# Substitutions in a minibinder against a PTS EIIB domain

The target is a PTS EIIB type-3 domain-containing protein from Erysipelotrichaceae, and the sequence shown may be one domain of it.

Target sequence: MIKAAICCGGGFSSSTMAEHIKKGIKVYHLEQELSIEFCPFLLTSKKLDEFDIFILCPHLSRDVRKFNERYCRNNRPLYVLPIRMYGPVDVMELYTDIVDVMEIFEQTRQNPVHFPDEPDALKVTRIKTYRHVHTQ

The starting minibinder, 94 residues long: SSEMEEYLAELDPKSRKKAEKLYKFLEKLKKEVESKGWSDEEKKAFFKKNLLEFLKKNPGSEFYASPVISYALEDELLDIADDAMFDLIDEIYQ

Structure prediction before any mutation:
Amino acid sequence: MIKAAICCGGGFSSSTMAEHIKKGIKVYHLEQELSIEFCPFLLTSKKLDEFDIFILCPHLSRDVRKFNERYCRNNRPLYVLPIRMYGPVDVMELYTDIVDVMEIFEQTRQNPVHFPDEPDALKVTRIKTYRHVHTQ
Amino acid sequence: SSEMEEYLAELDPKSRKKAEKLYKFLEKLKKEVESKGWSDEEKKAFFKKNLLEFLKKNPGSEFYASPVISYALEDELLDIADDAMFDLIDEIYQ
């Protein structure tokens, strides 16, 4: 089971998104594959060992490299969610990206985790998974 | 500008007010720092001291710090203020 944290610089959108994703996990029968918890970004440094992956809100894109240098040091994947996926995300799309992000991180050990040709999360405009957009 | 406005739009009114207040405060600190010939270490100490005083008067504002700093400051000052804020977070939530 993959333990994922949803992280934001404010509690509003991330906690709502986490509840939406938890409902989708039940609907798609992913309870054995994925768990989601909300984690305020400022507290994330204290919880690096509690999660397998950190899904960061797009508004944190400029802070992720400093956070990695200071705390994470490439020990856990940090994935900045594309701005158009943020919010009412399709849980199967998110799960698919998470699986692929963890595979990329296993090979690269570099944060933030980027899909090929997507080095800047603020410029990524897809609303679906990388796999969906680039293999179809 | 538009990035800060998009961020603010995602916040409830109470949180938005706190984030805006911090943004204006950081703009004030930026102008003061730019008028000085300080080293990076002196700039960091200045941000750390002033941010601590701000947080004492505005509890809960630390939750908005990362995005707000990134929108209010650029380049060198952004890096310095981030370091100062992470130091404060470590001390507050030890």

The target's site includes a glycine loop (G9, G10, G11), a hydrophobic patch (P40, F41, L42, L43) with K46 nearby, and a helical stretch of mixed chemistry (H59, L60, R62, D63, K66, F67, R70, Y71). Another loop supplies Y86. The binder meets this surface mainly through helices 1, 4, 5 and 6.

All structures and effects on binding described here are computed predictions, not laboratory measurements. Substitutions always refer to the binder, and each variant is compared with its parent sequence, the best design up to that point.

## E10I/F86V

Here E10I/F86V lowers predicted binding. In the parent, E10 of helix 1 hydrogen-bonds to target H59, while F86 of helix 6 lies among target F41, K66, F67, R70 and Y71. Isoleucine cannot make that bond and valine fills less space, so either could be responsible. The variant cannot be placed reliably on the target.

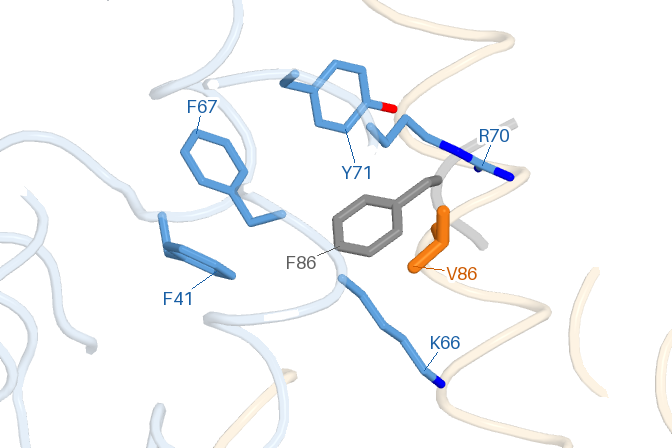
F86V beside target F41, F67 and Y71, with the old side chain gray, the new one orange and target residues blue. In every panel, a dashed line is a polar contact in that particular model; only those that persist from model to model count as bonds in the text.

## E3I/E10R

Modelled binding by the E3I/E10R variant trails that of the parent sequence. Helix 1 gives up E3, which forms a salt bridge with target R62, and reverses the charge beside target H59. Losing acids near a basic residue is plausibly costly, although no dependable complex emerges to confirm this.

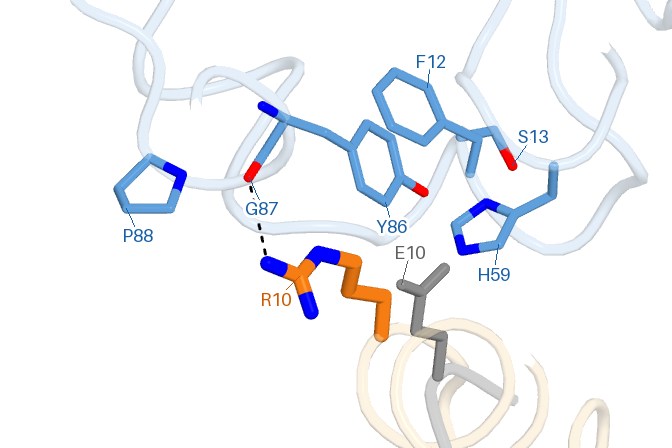
E10R near target F12, H59 and Y86.

## S39T/F86W

The predicted outcome for S39T/F86W, against the parent sequence, is a loss. Binder S39 sits in a loop with no lasting target contact. Suspicion therefore falls on tryptophan, which may be too bulky for the space between target F41 and Y71, but the variant's position is uncertain.

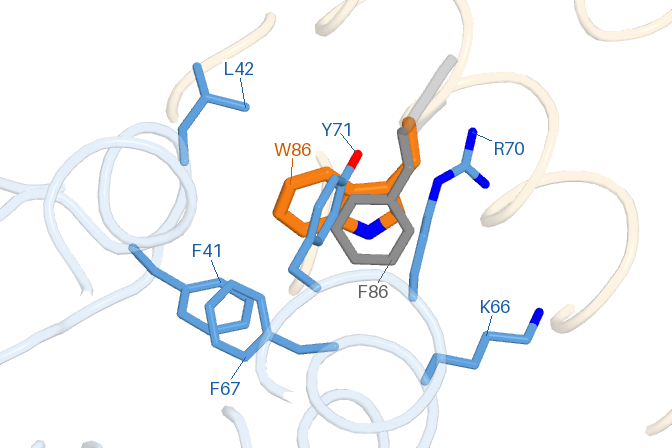
F86W among target F41, L42, R70 and Y71.

## D12V/Y93M

It would seem that D12V/Y93M leaves computed affinity lower. Both positions are in binder loops: D12 grazes target F12, and Y93 rests against target L42 and L43. Flexible methionine may cover those leucines less well than a ring, though the new contacts are unresolved.

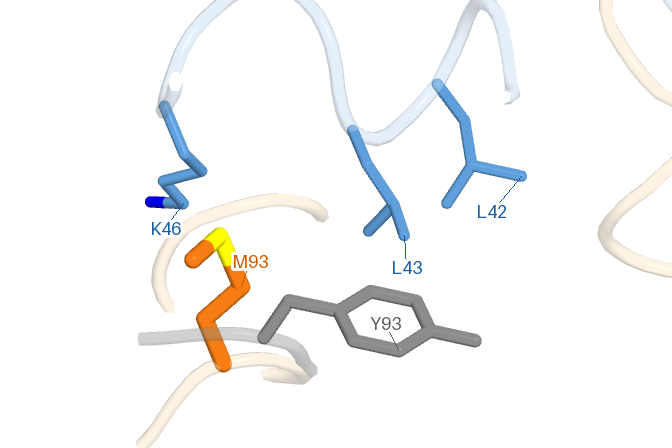
Y93M laid onto the parent's pose, near target L42, L43 and K46.

## Y71F/F86E

Here Y71F/F86E reduces expected binding. Binder Y71, in helix 5, only brushes target H59 and R62, whereas F86 has several aromatic neighbours on the target. No clear binding mode is found, but burying a charged glutamate among those rings would probably be unfavorable.

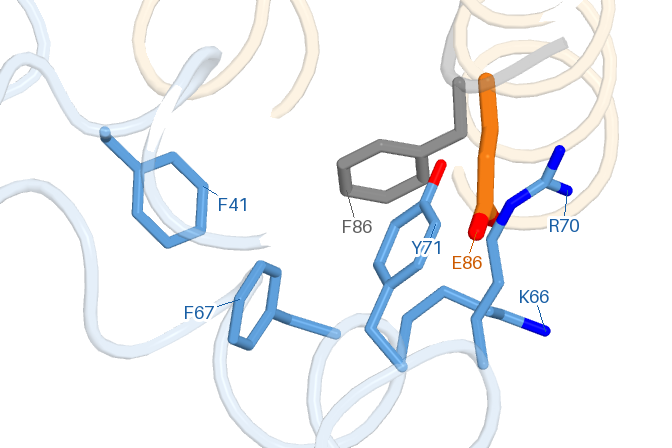
F86E overlaid on the parent's pose, with target F41, F67, R70 and Y71.

## S66R/D90Q

Predicted binding by S66R/D90Q falls short of the parent's. The binder's small loop residue S66 touches target F41, and D90 of helix 6 forms a salt bridge with target R70 and a hydrogen bond with target Y71. Arginine may crowd the first site, and glutamine removes the charge at the second. Without a reliable complex, both explanations remain tentative.

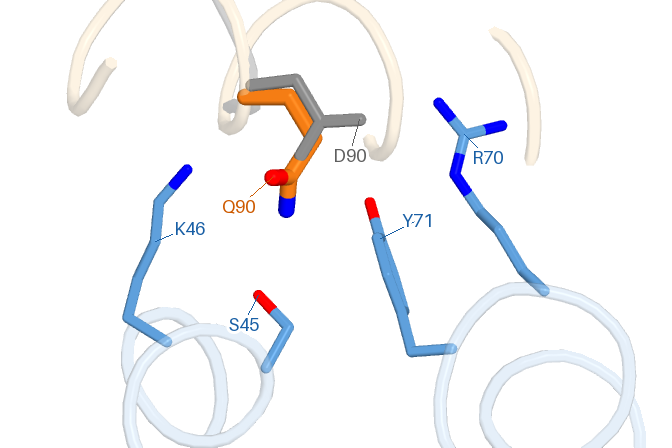
D90Q superimposed on the parent's pose, near target K46, R70 and Y71.

## L11F/L78Y

Relative to the parent sequence, the computed outcome for L11F/L78Y is a gain. Binder loop residue L11 scarcely reaches target F12, but F11 lies against target G10 and G11, where the absence of side chains leaves backbone accessible to a flat ring. In helix 6, L78 has no stable partner, while Y78 contacts target R62 and hydrogen-bonds to its backbone and to target D63.

Either substitution could explain the gain, which comes despite losses that include the bridge from binder E3 to target R62. Both are carried forward as the new parent sequence.

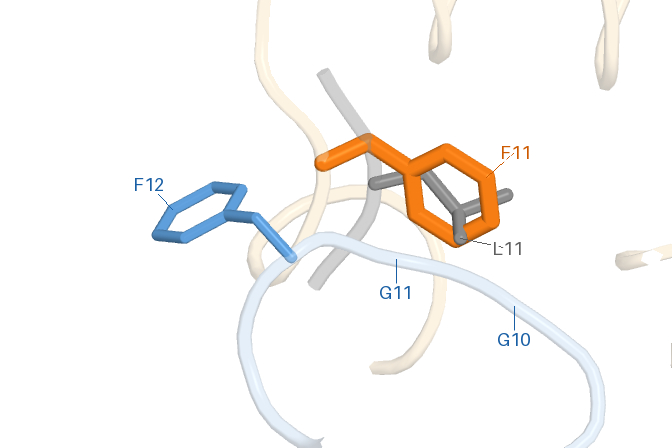
L11F beside target G10, G11 and F12.

## Y64F/D82W

Y64F/D82W appears to leave predicted affinity much higher. In helix 6, D82 pairs with target K66 but sits close to the like charge of target D63. W82 instead donates a hydrogen bond to that aspartate and spreads its ring against target K66, F67 and R70. In helix 4, Y64 only skims target G9, whereas F64 settles against G10.

Binder E3 also regains target R62, and binder E62 and F63 contact target L42. Exchanging repulsion for packing is an attractive explanation, but neither substitution is tested alone. Both join the parent sequence.

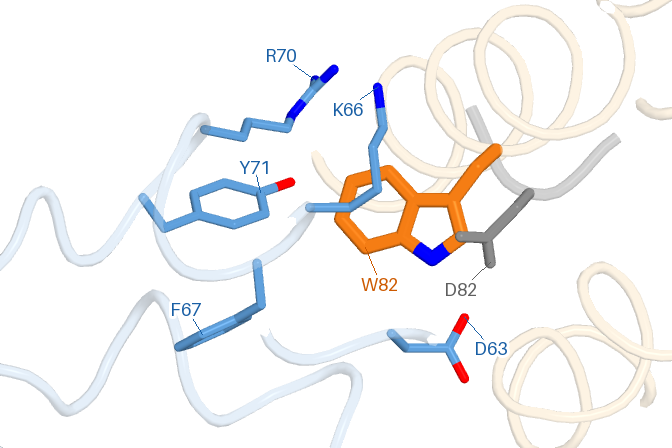
D82W with target D63, K66, F67 and R70.

## D79A/Y93K

Here D79A/Y93K sharply lowers modelled binding. Alanine removes a salt bridge between helix 6 and target K66. Binder K93 leaves the tyrosine's partners, target L42 and L43, and lies against target K46, another positive residue. Lost charge pairing and lost hydrophobic cover may both contribute.

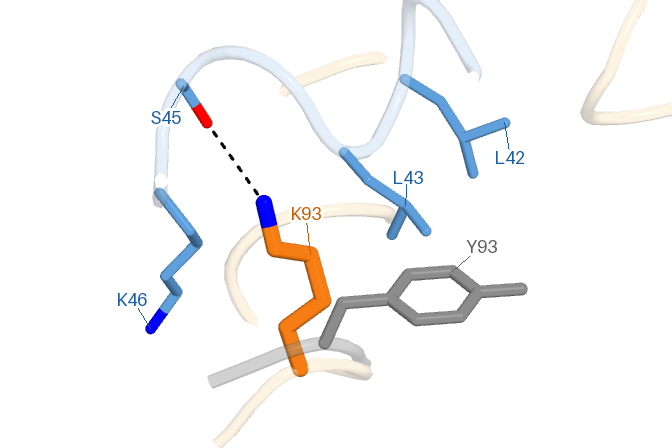
Y93K near target L42, L43 and K46.

## S66Y/Q94Y

Expected binding by S66Y/Q94Y falls far behind that of the parent sequence. In this parent, S66 touches target F41 and hydrogen-bonds to target D63, while terminal Q94 hardly meets target K46. Tyrosine may not fit the serine's space, though the variant has no trustworthy placement to show it.

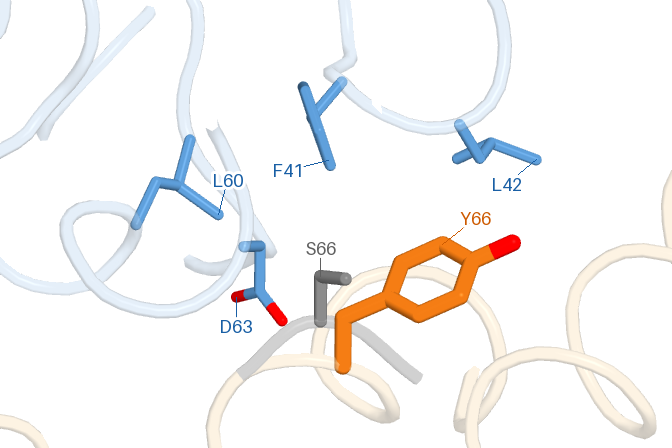
S66Y among target F41, L42, L60 and D63.

## F64Y/F86D

The predicted result for F64Y/F86D, compared with the parent, is a large loss. Binder Y64 shifts from target G10 to G9, making a backbone hydrogen bond. Binder D86 forms a salt bridge with target R70 and a hydrogen bond with target Y71, but loses the ring's contacts with F41 and L42. The added polar bonds apparently do not compensate for the lost packing.

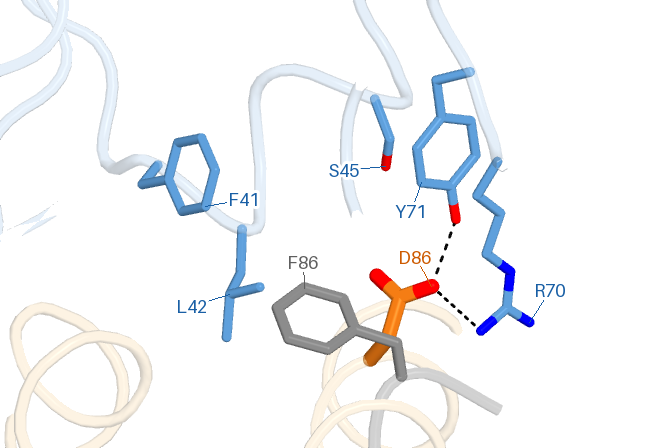
F86D with target F41, L42, R70 and Y71.

## F64T/F86L

It would seem that F64T/F86L leaves computed affinity far lower. Binder T64 barely reaches target G10, and L86 keeps target R70 and Y71 but loses F41 and L42. Hydrophobic character alone may be insufficient at binder position 86, although the ring removed at 64 could matter too.

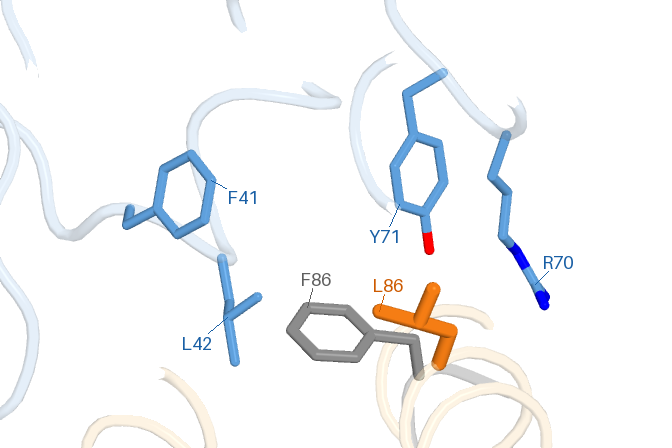
F86L beside target F41, L42, R70 and Y71.

## W82D/F86N

Here W82D/F86N greatly weakens predicted binding. Binder D82 gives up the tryptophan's packing and puts a negative charge back beside target D63. Binder N86 contacts target R70 and Y71 without reaching F41 or L42. Helix 6 probably suffers from both repulsion and reduced burial.

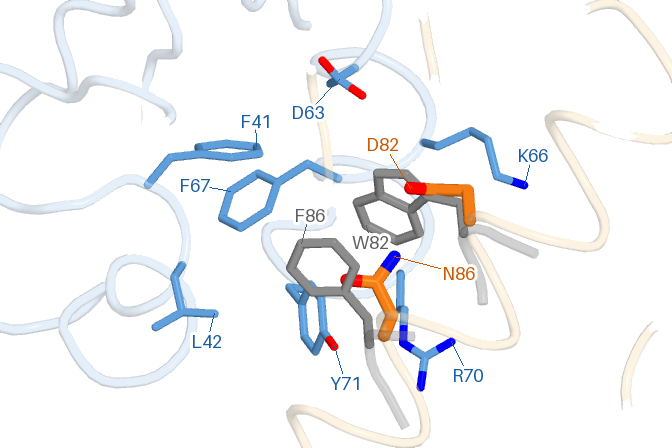
W82D and F86N with target F41, D63, K66, R70 and Y71.

## S70V/Y71Q

Modelled binding by S70V/Y71Q trails the parent's by a wide margin. In helix 5, S70 sits against target R62, which V70 only grazes, and Q71 loses the tyrosine's faint contacts with target H59 and R62. Binder E3 and E10 also lose their bonds to target R62 and Y86. The local changes alone hardly explain so large an effect.

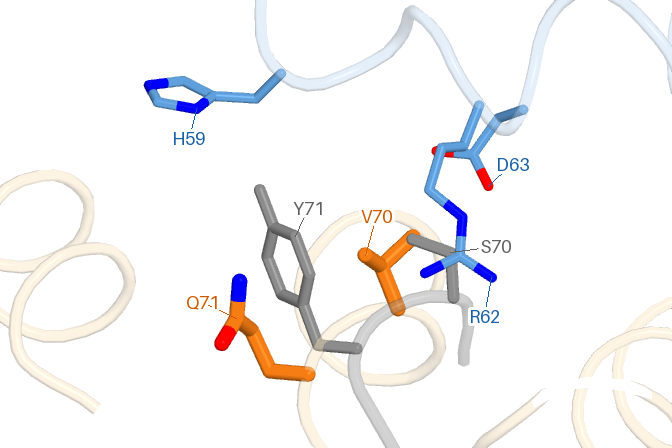
S70V and Y71Q near target H59, R62 and D63.

## D79S/D90E

Set against the parent sequence, the computed outcome for D79S/D90E is a wash. Binder S79 holds target K66 by a hydrogen bond in place of a salt bridge. Binder E90 keeps the bonds to target R70 and Y71, though not the bridge to K46. Retaining most partners may explain the tolerance. The parent stays unchanged.

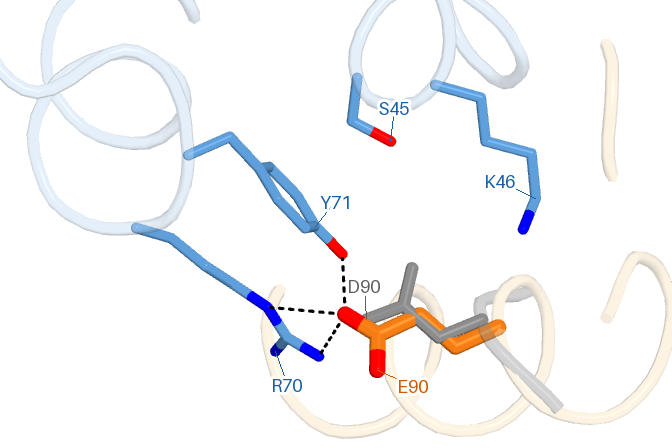
D90E beside target K46, R70 and Y71.

## F63Y/Y93F

F63Y/Y93F appears to leave expected affinity much lower. In helix 4, Y63 keeps the backbone hydrogen bond to target G10 and the contact with L42, but loses target P40. Binder F93 retains target L42 and loses L43, while binder F64 comes away from target G10. Adding one hydroxyl and removing another may be enough to disturb a close fit.

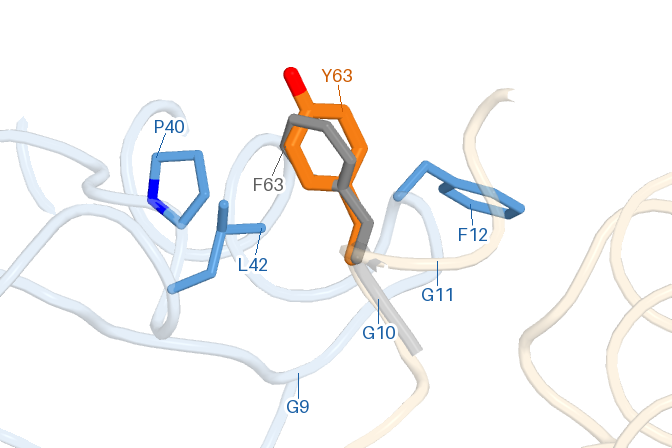
F63Y near target G10, P40 and L42.

## Y71E/I89S

Here Y71E/I89S steeply reduces predicted binding. Binder E71 makes no persistent target contact, where tyrosine made only slight ones. In helix 6, S89 still touches target L42 but offers less nonpolar surface than isoleucine, and binder E62 and F63 lose that leucine. Poorer burial is one possible cause, though every variant altering binder Y71 also fares worse.

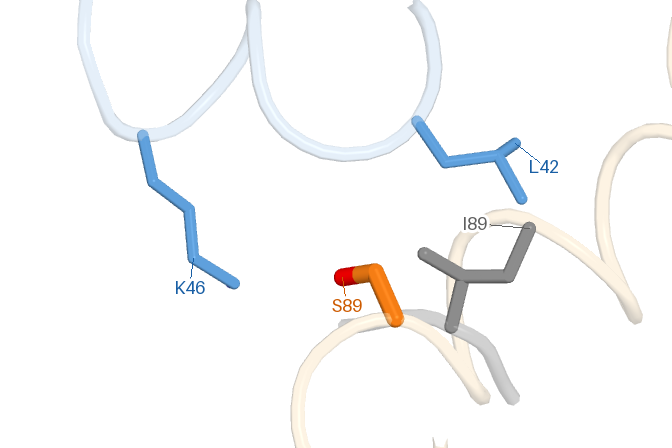
I89S with target L42 and K46.

## S66D/Y78R

Computed binding by S66D/Y78R is far below that of the parent sequence. The binder sits differently, with D66 leaving target F41 and D63 to hydrogen-bond with the backbone of target G10, G11 and F12. Binder R78 forms a salt bridge with target D63 but lacks the tyrosine's contacts with R62 and K66. Plausible new bonds need not make a better interface overall.

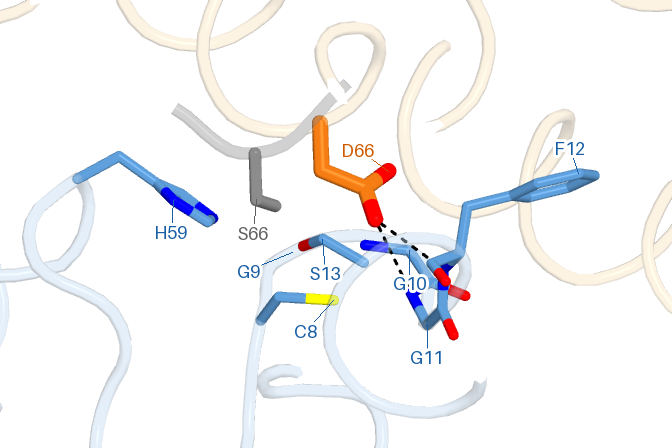
S66D near target G9, G10, G11 and F12, with the parent binder laid onto the new pose.

## Y78F/F86W

The modelled outcome for Y78F/F86W, relative to the parent, is a heavy loss. Binder F78 lacks the hydroxyl suited to bonding with target D63 and the R62 backbone, and W86 may again crowd the space by target F41 and Y71. The complex is too uncertain to separate these possibilities.

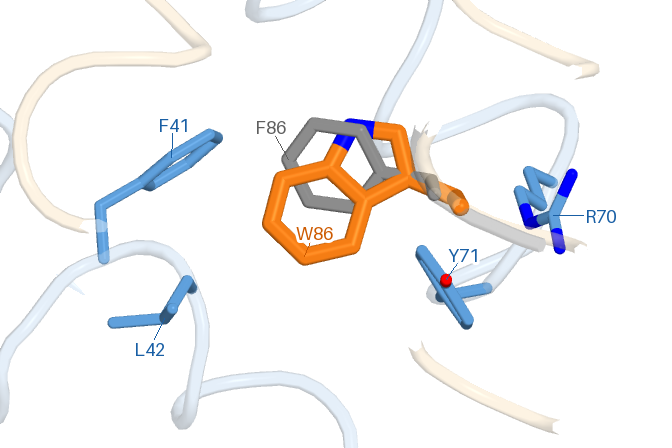
F86W placed on the parent's pose, among target F41, L42, R70 and Y71.

## What this target wants from a binder

The best design carries L11F/Y64F/L78Y/D82W. It is predicted to bind far better than the starting design, with a confidently modelled interface.

Final sequence: SSEMEEYLAEFDPKSRKKAEKLYKFLEKLKKEVESKGWSDEEKKAFFKKNLLEFLKKNPGSEFFASPVISYALEDELYDIAWDAMFDLIDEIYQ

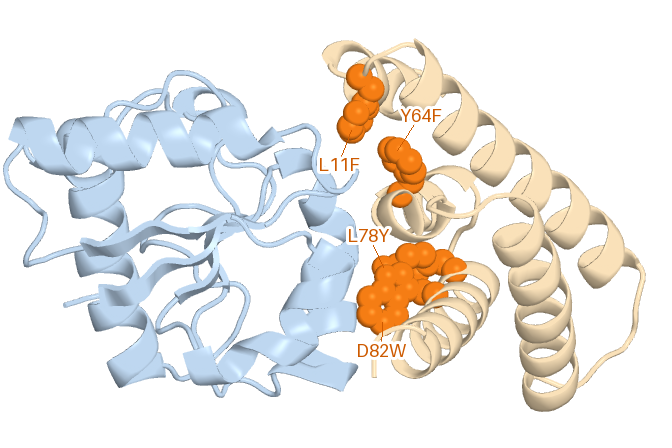
The final complex, with the target pale blue, the binder pale orange and side chains that differ from the start as orange spheres.

The predictions favor aromatic packing supported by well-placed polar groups, although paired substitutions leave individual contributions uncertain. On binder helix 6, Y78 and W82 combine broad rings with hydrogen bonds to target D63, and F86 reaches from target F41 and L42 to R70 and Y71. Binder D79, D83, D87 and D90 complement target K46, K66 and R70, with serine at 79 and glutamate at 90 tolerated together.

Elsewhere, the favored binder presents F11 and F64 to the glycine loop and covers the hydrophobic patch with F63, I89 and Y93. It keeps small serines at 66 and 70, and uses E3 and E10 to engage target R62 and Y86.

The predictions argue against an acid at binder position 82, bulky or charged residues at 66, and reduced cover over target L42. They also favor leaving binder Y71, F86 and Y93 in place, since every variant that replaces one of them fares worse, even when the replacement is chemically similar.